# A nanobody against the thiol peroxidase of Vibrio cholerae

The surface this nanobody covers on the thiol peroxidase of Vibrio cholerae is a patchwork of helices, strands and loops. It offers hydrophobic side chains, including a methionine, a phenylalanine and small alanines, among polar and acidic ones.

Target sequence: MTVTFQNNPVSISGSFPKVGDRLPSFTLCGADLNDLNNEDFKGKKIVMSIFPSIDTPVCSKSVKVLQNALMTRSDTVLLCVSADLPFAMSRFCTEHAVANVTNASFFREPAFTERFGVNLNEGALRGLAARAVIVADEFGVITHSELVNEITNEPDYDRILMSL

Starting nanobody: QVQLVESGGGMVQPGGSLRLSCAASGFTLSDYPMSWVRRAPGKGPEWVSYISEDGGVKIYADSVKGRFTISRDNAKNTLYLQMNSLKPEDTALYYCARHDLGKKIPETYWGQGTQVTVSS

The predicted pose of the binder on its target:
């Protein structure tokens, strides 16, 4: 499977989950350096925003848009996932007034990208995650599954919000 | 029991000024970053401004930069928003928000809001 980075093809590996699947199991590093897993979000809807790095230009806009749209939804968690260390994700949030997200890192769980089908398999970005948004309902069933074809493009916010 | 009470809203002509207050009770304001958020008629919530626990970081939405100033008086347990050069598009219900970070699922606590109406 292929996505693009600045219109150049990039191979991705793994199997990207589909609407109707259960959200795959994950173990990620949270802001306090403790593990986060599926059980920590039991009973909540999850908007899982996956991206190459919090430091990319598109990430800042998409996190802010999603945070603003979701800030009054107490039944929903915005889970931001990247290879960044939790320290860098926390600093970004402080600097950009992002307060209503759960930051999660796969820096010590690199198998995450294969499991979720977002592993950038070649080139300068290899080992980082492609840009994707997965929404799961309170039962862990996927209701939105979007692998963004051009990594520098924003996801479809309207479809994400309609899936909640 | 966390409680946030906004006040200071009202009707004002374009170009006018208002100062909003948010009185906090049930917690120590200096322990938490705070925001102002607004909801215009028929629209979803829009973040307006953010201030860190100690007041050292203040951030504004582009739509209000240079016109609005967030501040906190931790001794009075009160958050403020000074709004100058008000425009009709600033008409909204304004909420203060406490951000409860440091847990696996961050939570935000809201007040009931204070109405700001800017019309000629």
């Amino acid at each position: 499977m292929t996505v693009t980075f600045q219109n150049n093809p990039v191979s991705i590996s793994g199997s990207f989950p589909k609407v109707g699947d259960r959200l795959p199991s994950f173990t990620l590093c949270g802001a306090d350096l403790n593990d986060l897993n599926n059980e920590d979000f039991k009973g909540k809807k999850i908007v899982m925003s996956i991206f190459p790095s919090i430091d990319t230009p598109v990430c800042s806009k998409s996190v802010k848009v999603l945070q603003n749209a979701l800030m009054t939804r107490s039944d929903t968690v915005l889970l931001c996932v990247s290879a960044d260390l939790p320290f860098a994700m926390s600093r970004f949030c402080t600097e950009h007034a992002v307060a209503n997200v759960t930051n999660a890192s796969f820096f010590r769980e690199p198998a995450f990208t294969e499991r979720f089908g977002v592993n950038l398999n070649e080139g300068a970005l290899r080992g980082l995650a492609a840009r994707a948004v997965i929404v799961a309902d309170e039962f862990g069933v996927i209701t939105h599954s979007e692998l963004v074809n051009e990594i520098t493009n924003e996801p479809d916010y309207d479809r994400i919000l309609m899936s909640l | 029991q966390v409680q946030l009470v906004e006040s200071g809203g009202g009707m004002v002509q374009p170009g006018g000024s208002l100062r909003l207050s948010c009185a906090a009770s049930g917690f120590t304001l200096s322990d938490y970053p705070m925001s102002w958020v607004r909801r215009a008629p028929g629209k979803g919530p829009e973040w307006v401004s953010y201030i860190s626990e100690d007041g050292g970081v203040k951030i504004y939405a582009d739509s209000v930069k240079g016109r609005f100033t967030i501040s906190r008086d931790n001794a009075k347990n009160t958050l403020y928003l000074q709004m100058n050069s008000l425009k009709p598009e600033d008409t909204a219900l304004y909420y203060c928000a406490r951000h409860d970070l440091g847990k696996k699922i961050p939570e935000t606590y809201w007040g009931q809001g204070t109405q700001v109406t800017v019309s000629s």

Every structure and outcome here is a computed prediction, untested by experiment. Residues are numbered sequentially along each chain, not by an antibody scheme. Swaps always refer to the nanobody, and each variant is made from and compared with the current lead, initially the starting design.

## CDR1 and CDR2, with neighbours in CDR3

Q: What do L29S and D31S do in CDR1?

A: Predicted affinity increases, and this variant becomes the current lead. Neither position holds a steady contact before or after. Elsewhere some contacts lapse, including a backbone hydrogen bond between binder K104 and target T102, so the contacts do not explain the gain.

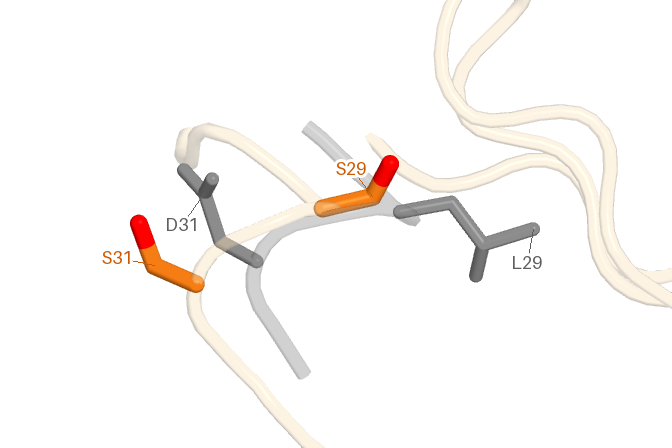
L29S and D31S, with old side chains gray and new ones orange; target residues, blue in close-ups, are too distant to appear here. In every panel, a dashed line is a polar contact in that particular model; the text counts only contacts that most of the models share.

Q: How do Y50H, H99I, L101M and I105Q fare together?

A: Predicted affinity decreases sharply. In the current lead, Y50 rests on target A97, H99 and L101 on target A99, and I105 against target D40, F41 and V77. The variant cannot be placed reliably. A polar glutamine may suit the target's F41 and V77 poorly, but any of the swaps could be responsible.

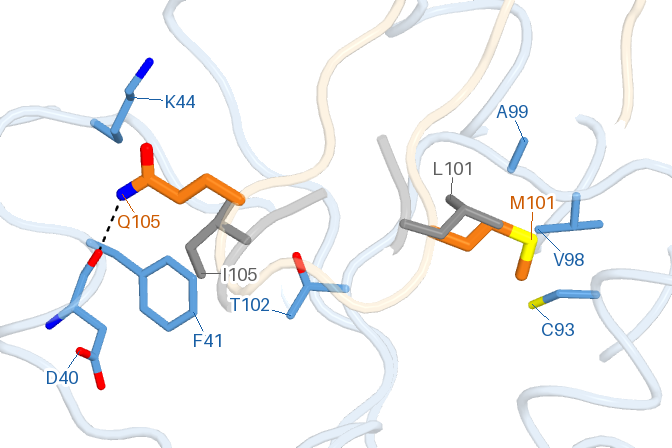
I105Q and L101M, with target residues including D40, F41 and A99.

Q: What about P33Q with V57I?

A: Predicted affinity is about the same, so neither is kept. Binder Q33 grazes target T94, where proline made no steady contact, and I57 only brushes that threonine, as valine did. Binder W47 adds a backbone hydrogen bond with target N68, to no evident benefit.

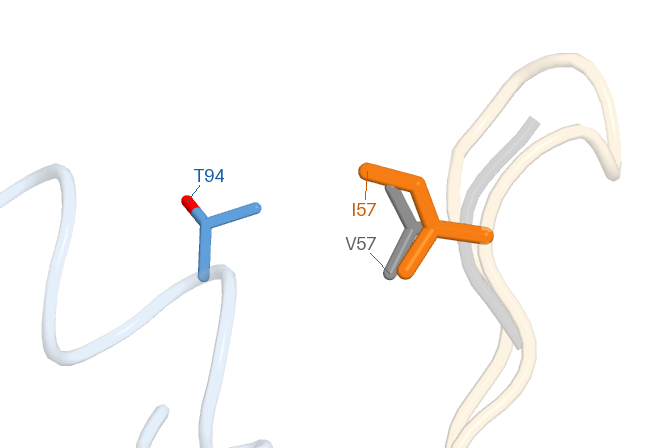
V57I beside target T94.

Q: Does pairing Y50I with V57L matter?

A: Predicted affinity hardly moves, and the current lead stays. Isoleucine covers target A97 as tyrosine did, and the longer leucine settles against target T94. Meanwhile binder P45 leaves target T72, and binder T108 loses its hydrogen bond to target N100. Gains and losses may cancel.

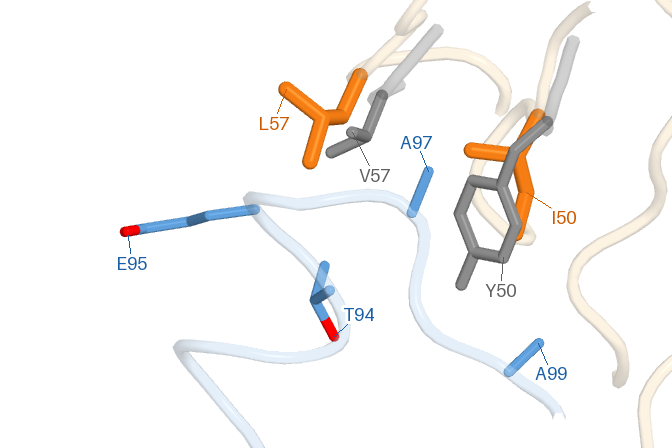
Y50I and V57L, with target T94, E95, A97 and A99.

## Along the CDR3 loop

Q: What happens with P106T and T108Y?

A: There is a large decrease in predicted affinity. Binder P106 lay against target V101 and T102, and binder T108 hydrogen-bonded to target N100; now no dependable pose emerges. Losing proline's rigidity or replacing a small polar side chain with a bulky ring could each disturb the loop.

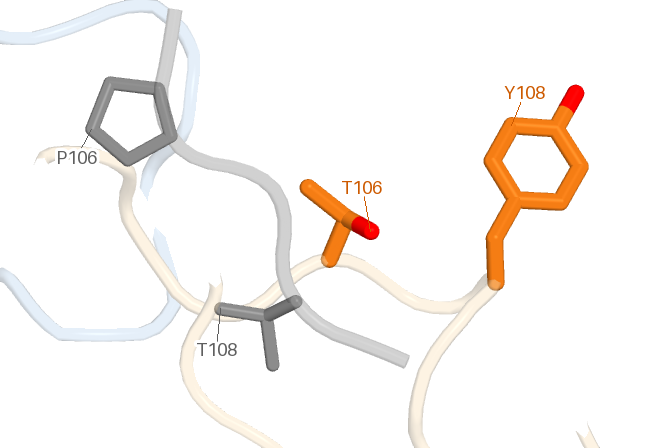
P106T and T108Y, with the old binder overlaid on the new pose and no target residue near enough to draw.

Q: And P106L alone?

A: Predicted affinity again decreases steeply. No convincing arrangement replaces the packing on target V101 and T102. This swap isolates the proline, whose ring probably both fits this surface and holds CDR3 in shape. A hydrophobic side chain alone does not seem enough.

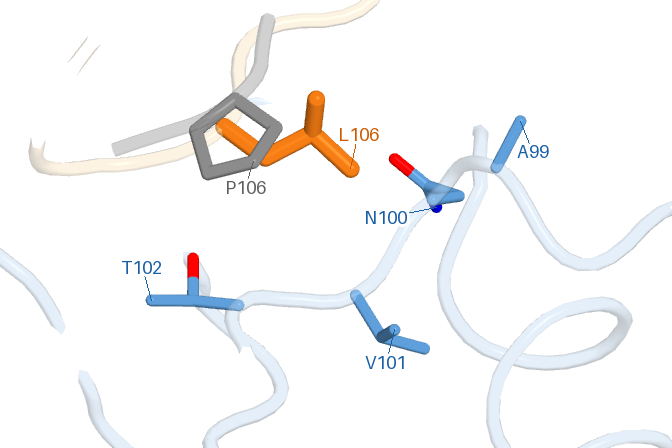
P106L, with target A99, N100, V101 and T102.

Q: What comes of combining I59K, I105W, E107L and T108L?

A: The combination greatly decreases predicted affinity, leaving the pose uncertain. Binder I59 had covered target H96 and A97, while binder E107 had no steady partner. Charge at 59, bulk against target F41 and removal of the hydroxyl near target N100 are all plausible causes.

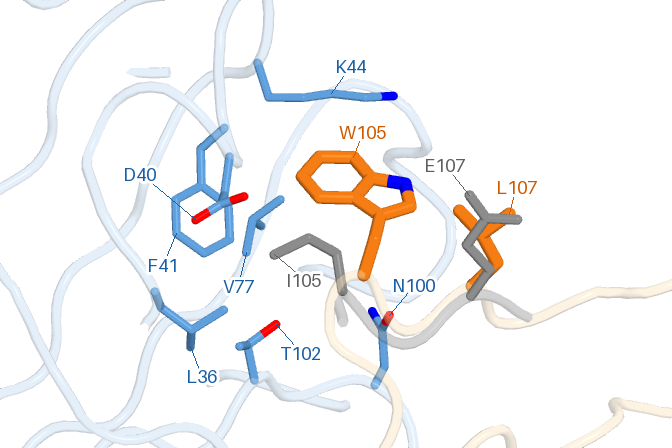
I105W and E107L, with target residues including F41, V77 and N100.

## Around the target's T94 to A99 stretch

Q: Where do S29I, S52N, G55S and V57I take the design?

A: Predicted affinity increases slightly, and all four enter the current lead. Binder positions 29, 52 and 55 have no steady contact in either form, and 57 still just skims target T94. The contacts offer no explanation, and no single swap can take credit.

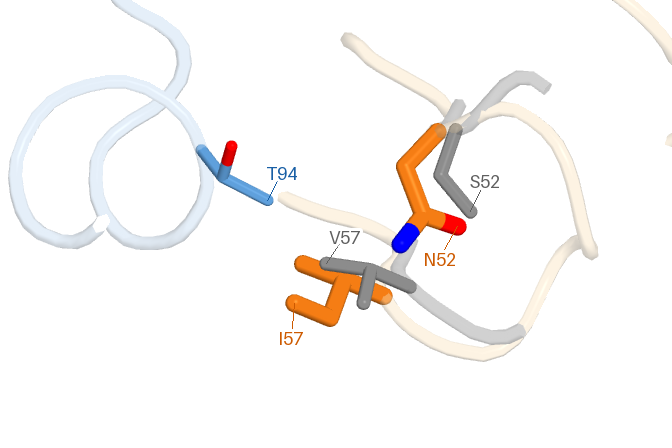
V57I and S52N, with target T94.

Q: What is the effect of S31D with L101V?

A: Predicted affinity is essentially unchanged, and the pair is set aside. Binder position 31 remains without a partner, and the shorter valine loses leucine's contact with target A99. Some CDR3 packing on target D40 and V77 also goes, perhaps offset by a backbone hydrogen bond between binder W47 and target N68.

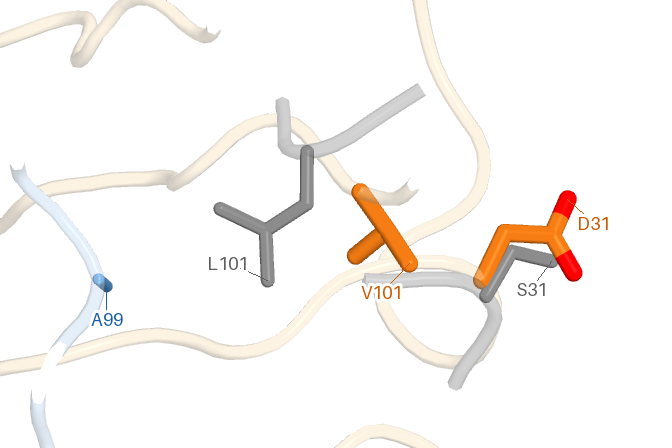
L101V and S31D, with target A99.

Q: How does the design respond to H99V?

A: Predicted affinity decreases markedly. Binder H99 sat against target A99, and with valine the nanobody finds no reliable placement. A short, branched side chain may fail to fill the ring's space or to support the base of CDR3.

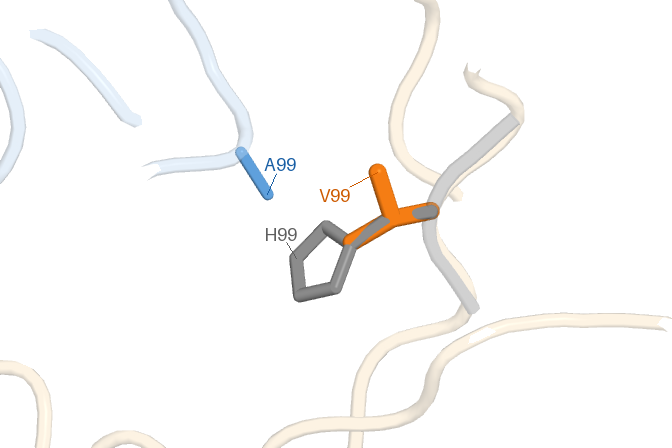
H99V beside target A99.

Q: What if I59Y accompanies P106N?

A: A steep decrease in predicted affinity follows. Binder I59 had lain across target E95, H96 and A97, and the proline on target V101 and T102; the new pose is too uncertain to read. Given P106L, losing proline could suffice, so the tyrosine cannot be judged.

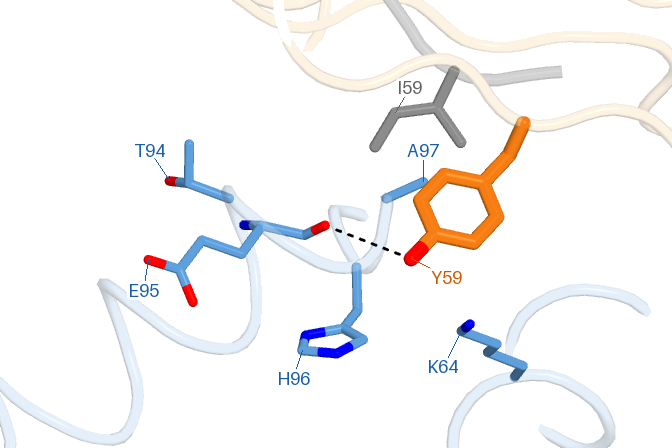
I59Y, with target K64, T94, E95, H96 and A97.

Q: Does L101Q make a difference?

A: Predicted affinity holds roughly level, and the current lead stands. Glutamine meets target A99 as leucine did, although binder R39 loses a hydrogen bond to target T72. Binder position 101 appears to tolerate a polar side chain.

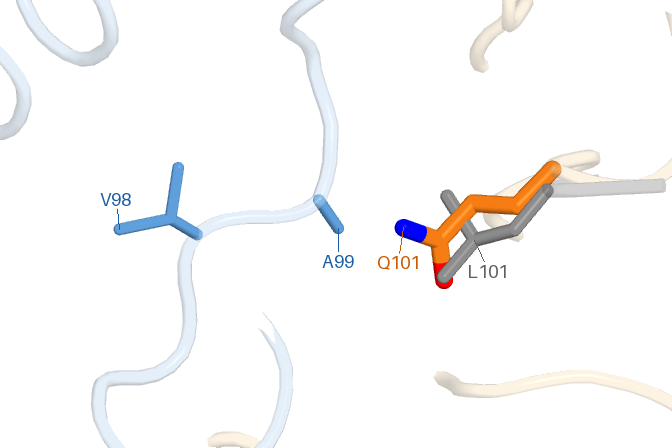
L101Q, with target V98 and A99.

## CDR3 and the neighbouring loops

Q: How do N52L and I105W perform?

A: They decrease predicted affinity by a wide margin. Binder N52 had no steady contact, whereas I105 nestled against target D40, F41 and V77, and the variant has no trustworthy pose. Tryptophan may be too large for that spot, though it is never tested alone.

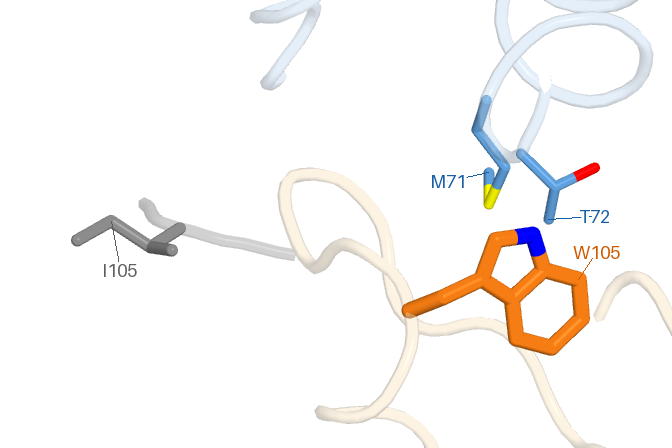
I105W, with the old binder overlaid on the new pose and target M71 and T72 drawn.

Q: What does P33Q do alongside L101V?

A: A slight increase in predicted affinity carries both into the current lead. Binder Q33 hydrogen-bonds to target T94, which proline's side chain cannot do, and this time valine keeps the contact with target A99. The new bond may help, but this pair does not separate the swaps.

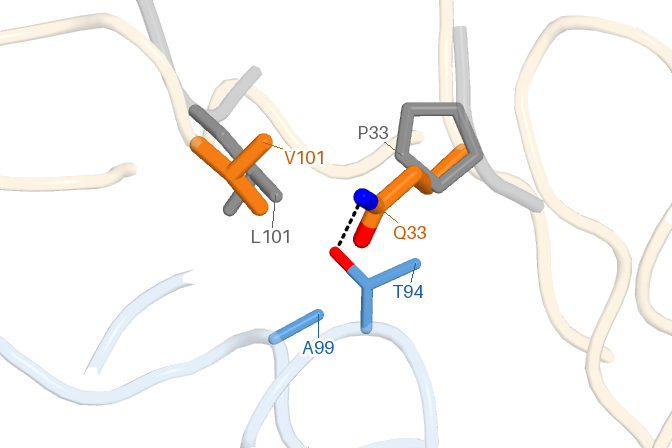
L101V and P33Q, with target T94 and A99.

Q: What follows from G102K?

A: Predicted affinity increases, and the lysine joins the current lead. Neither residue touches the target steadily, so direct contacts do not account for it. Replacing flexible glycine might steady CDR3, or the positive charge might complement the target's acidic residues.

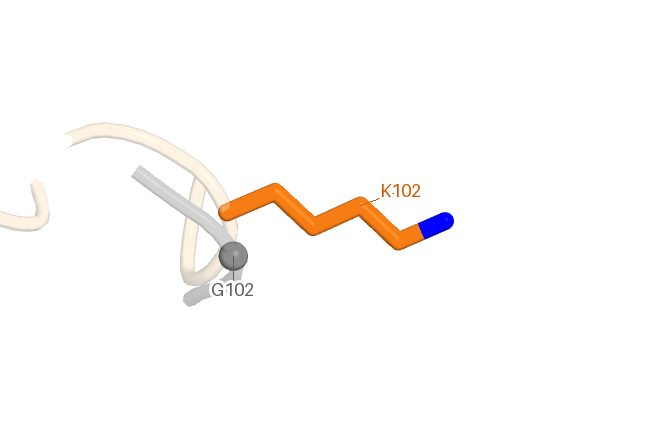
G102K, with no target residue close enough to show.

## The edge facing target T94

Q: What do G56S and I57V change?

A: Predicted affinity decreases. Binder position 56 has no steady contact either way, while shortening I57 reduces its packing on target T94 to a glancing touch. That could matter, as could the loss of glycine's backbone freedom in CDR2.

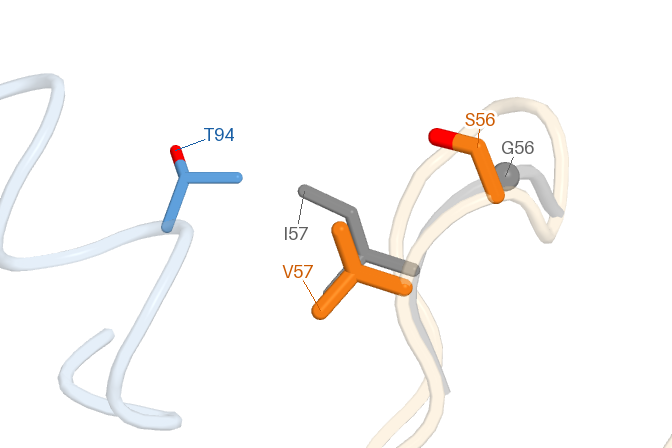
I57V and G56S, with target T94.

Q: What does Q33P do by itself?

A: Restoring proline decreases predicted affinity. In the current lead, Q33 lightly touches target T94 and A99. Proline gives up those contacts, and binder Y50 loses its hydrogen bond to the target's T94 backbone. Glutamine may help seat this edge, though its earlier neutral pairing with V57I suggests that context matters.

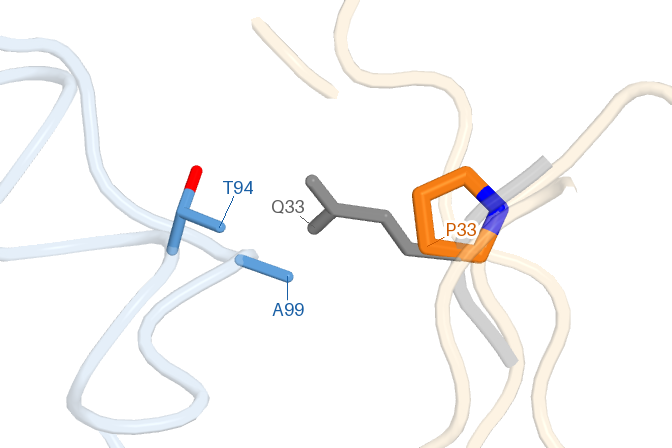
Q33P, with target T94 and A99.

Q: How do S31D, G56S, I57V and K58I work out?

A: The result is a decrease in predicted affinity. Binder positions 31, 56 and 58 lack steady contacts before and after, and valine here still rests on target T94. Binder W47 shifts from target A97 to Q67, N68 and M71, while binder V37 and P45 lose target M71 and T72, respectively. The framework may sit less well, but no one swap can be blamed.

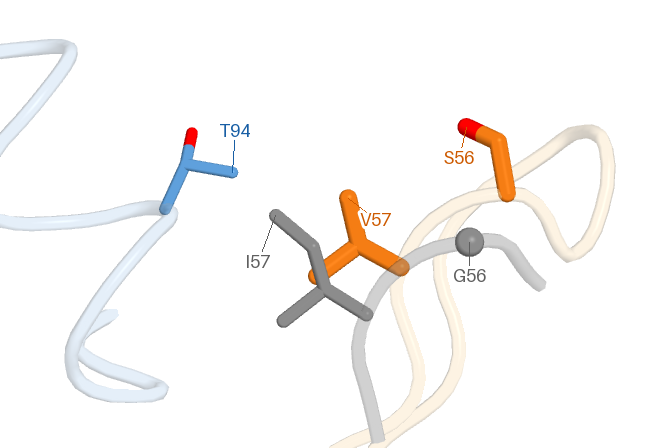
I57V and G56S from this four-swap variant, with target T94.

## What this target wants

The best design is the variant that adds G102K, with predicted affinity far above the start and a moderately confident modelled interface. Relative to the start, it carries L29I, D31S, P33Q, S52N, G55S, V57I, L101V and G102K.

Final sequence: QVQLVESGGGMVQPGGSLRLSCAASGFTISSYQMSWVRRAPGKGPEWVSYINEDSGIKIYADSVKGRFTISRDNAKNTLYLQMNSLKPEDTALYYCARHDVKKKIPETYWGQGTQVTVSS

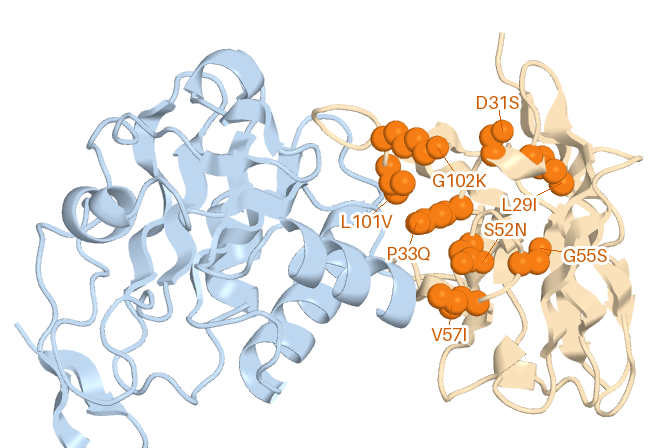
The final complex, with the target pale blue, the binder pale orange and side chains that differ from the start as orange spheres.

The predictions favor a closely fitted CDR3. Single swaps support the binder's H99 against target A99 and its P106 against target V101 and T102. Combined swaps suggest keeping a medium-sized hydrophobe at binder 105 for target F41 and V77, and a small hydrogen-bonding residue at binder 108 for target N100. Binder K104 forms a salt bridge with target D40, and the hydrophobic framework residues V37, P45 and W110 cover target M71, though no variant swaps them.

Along the target's T94 to A97 stretch, the favored binder offers glutamine at 33, aromatic rings at 47 and 50, and isoleucines at 57 and 59. Binder position 101 accepts leucine, valine or glutamine, and lysine is preferred to glycine at 102 despite having no steady contact.

For predicted affinity, the clearest things to avoid in the binder are replacing P106, exchanging H99 for a branched aliphatic residue and returning proline to 33. With less certainty, the predictions also disfavor a polar or very bulky residue at 105 and a large one at 108.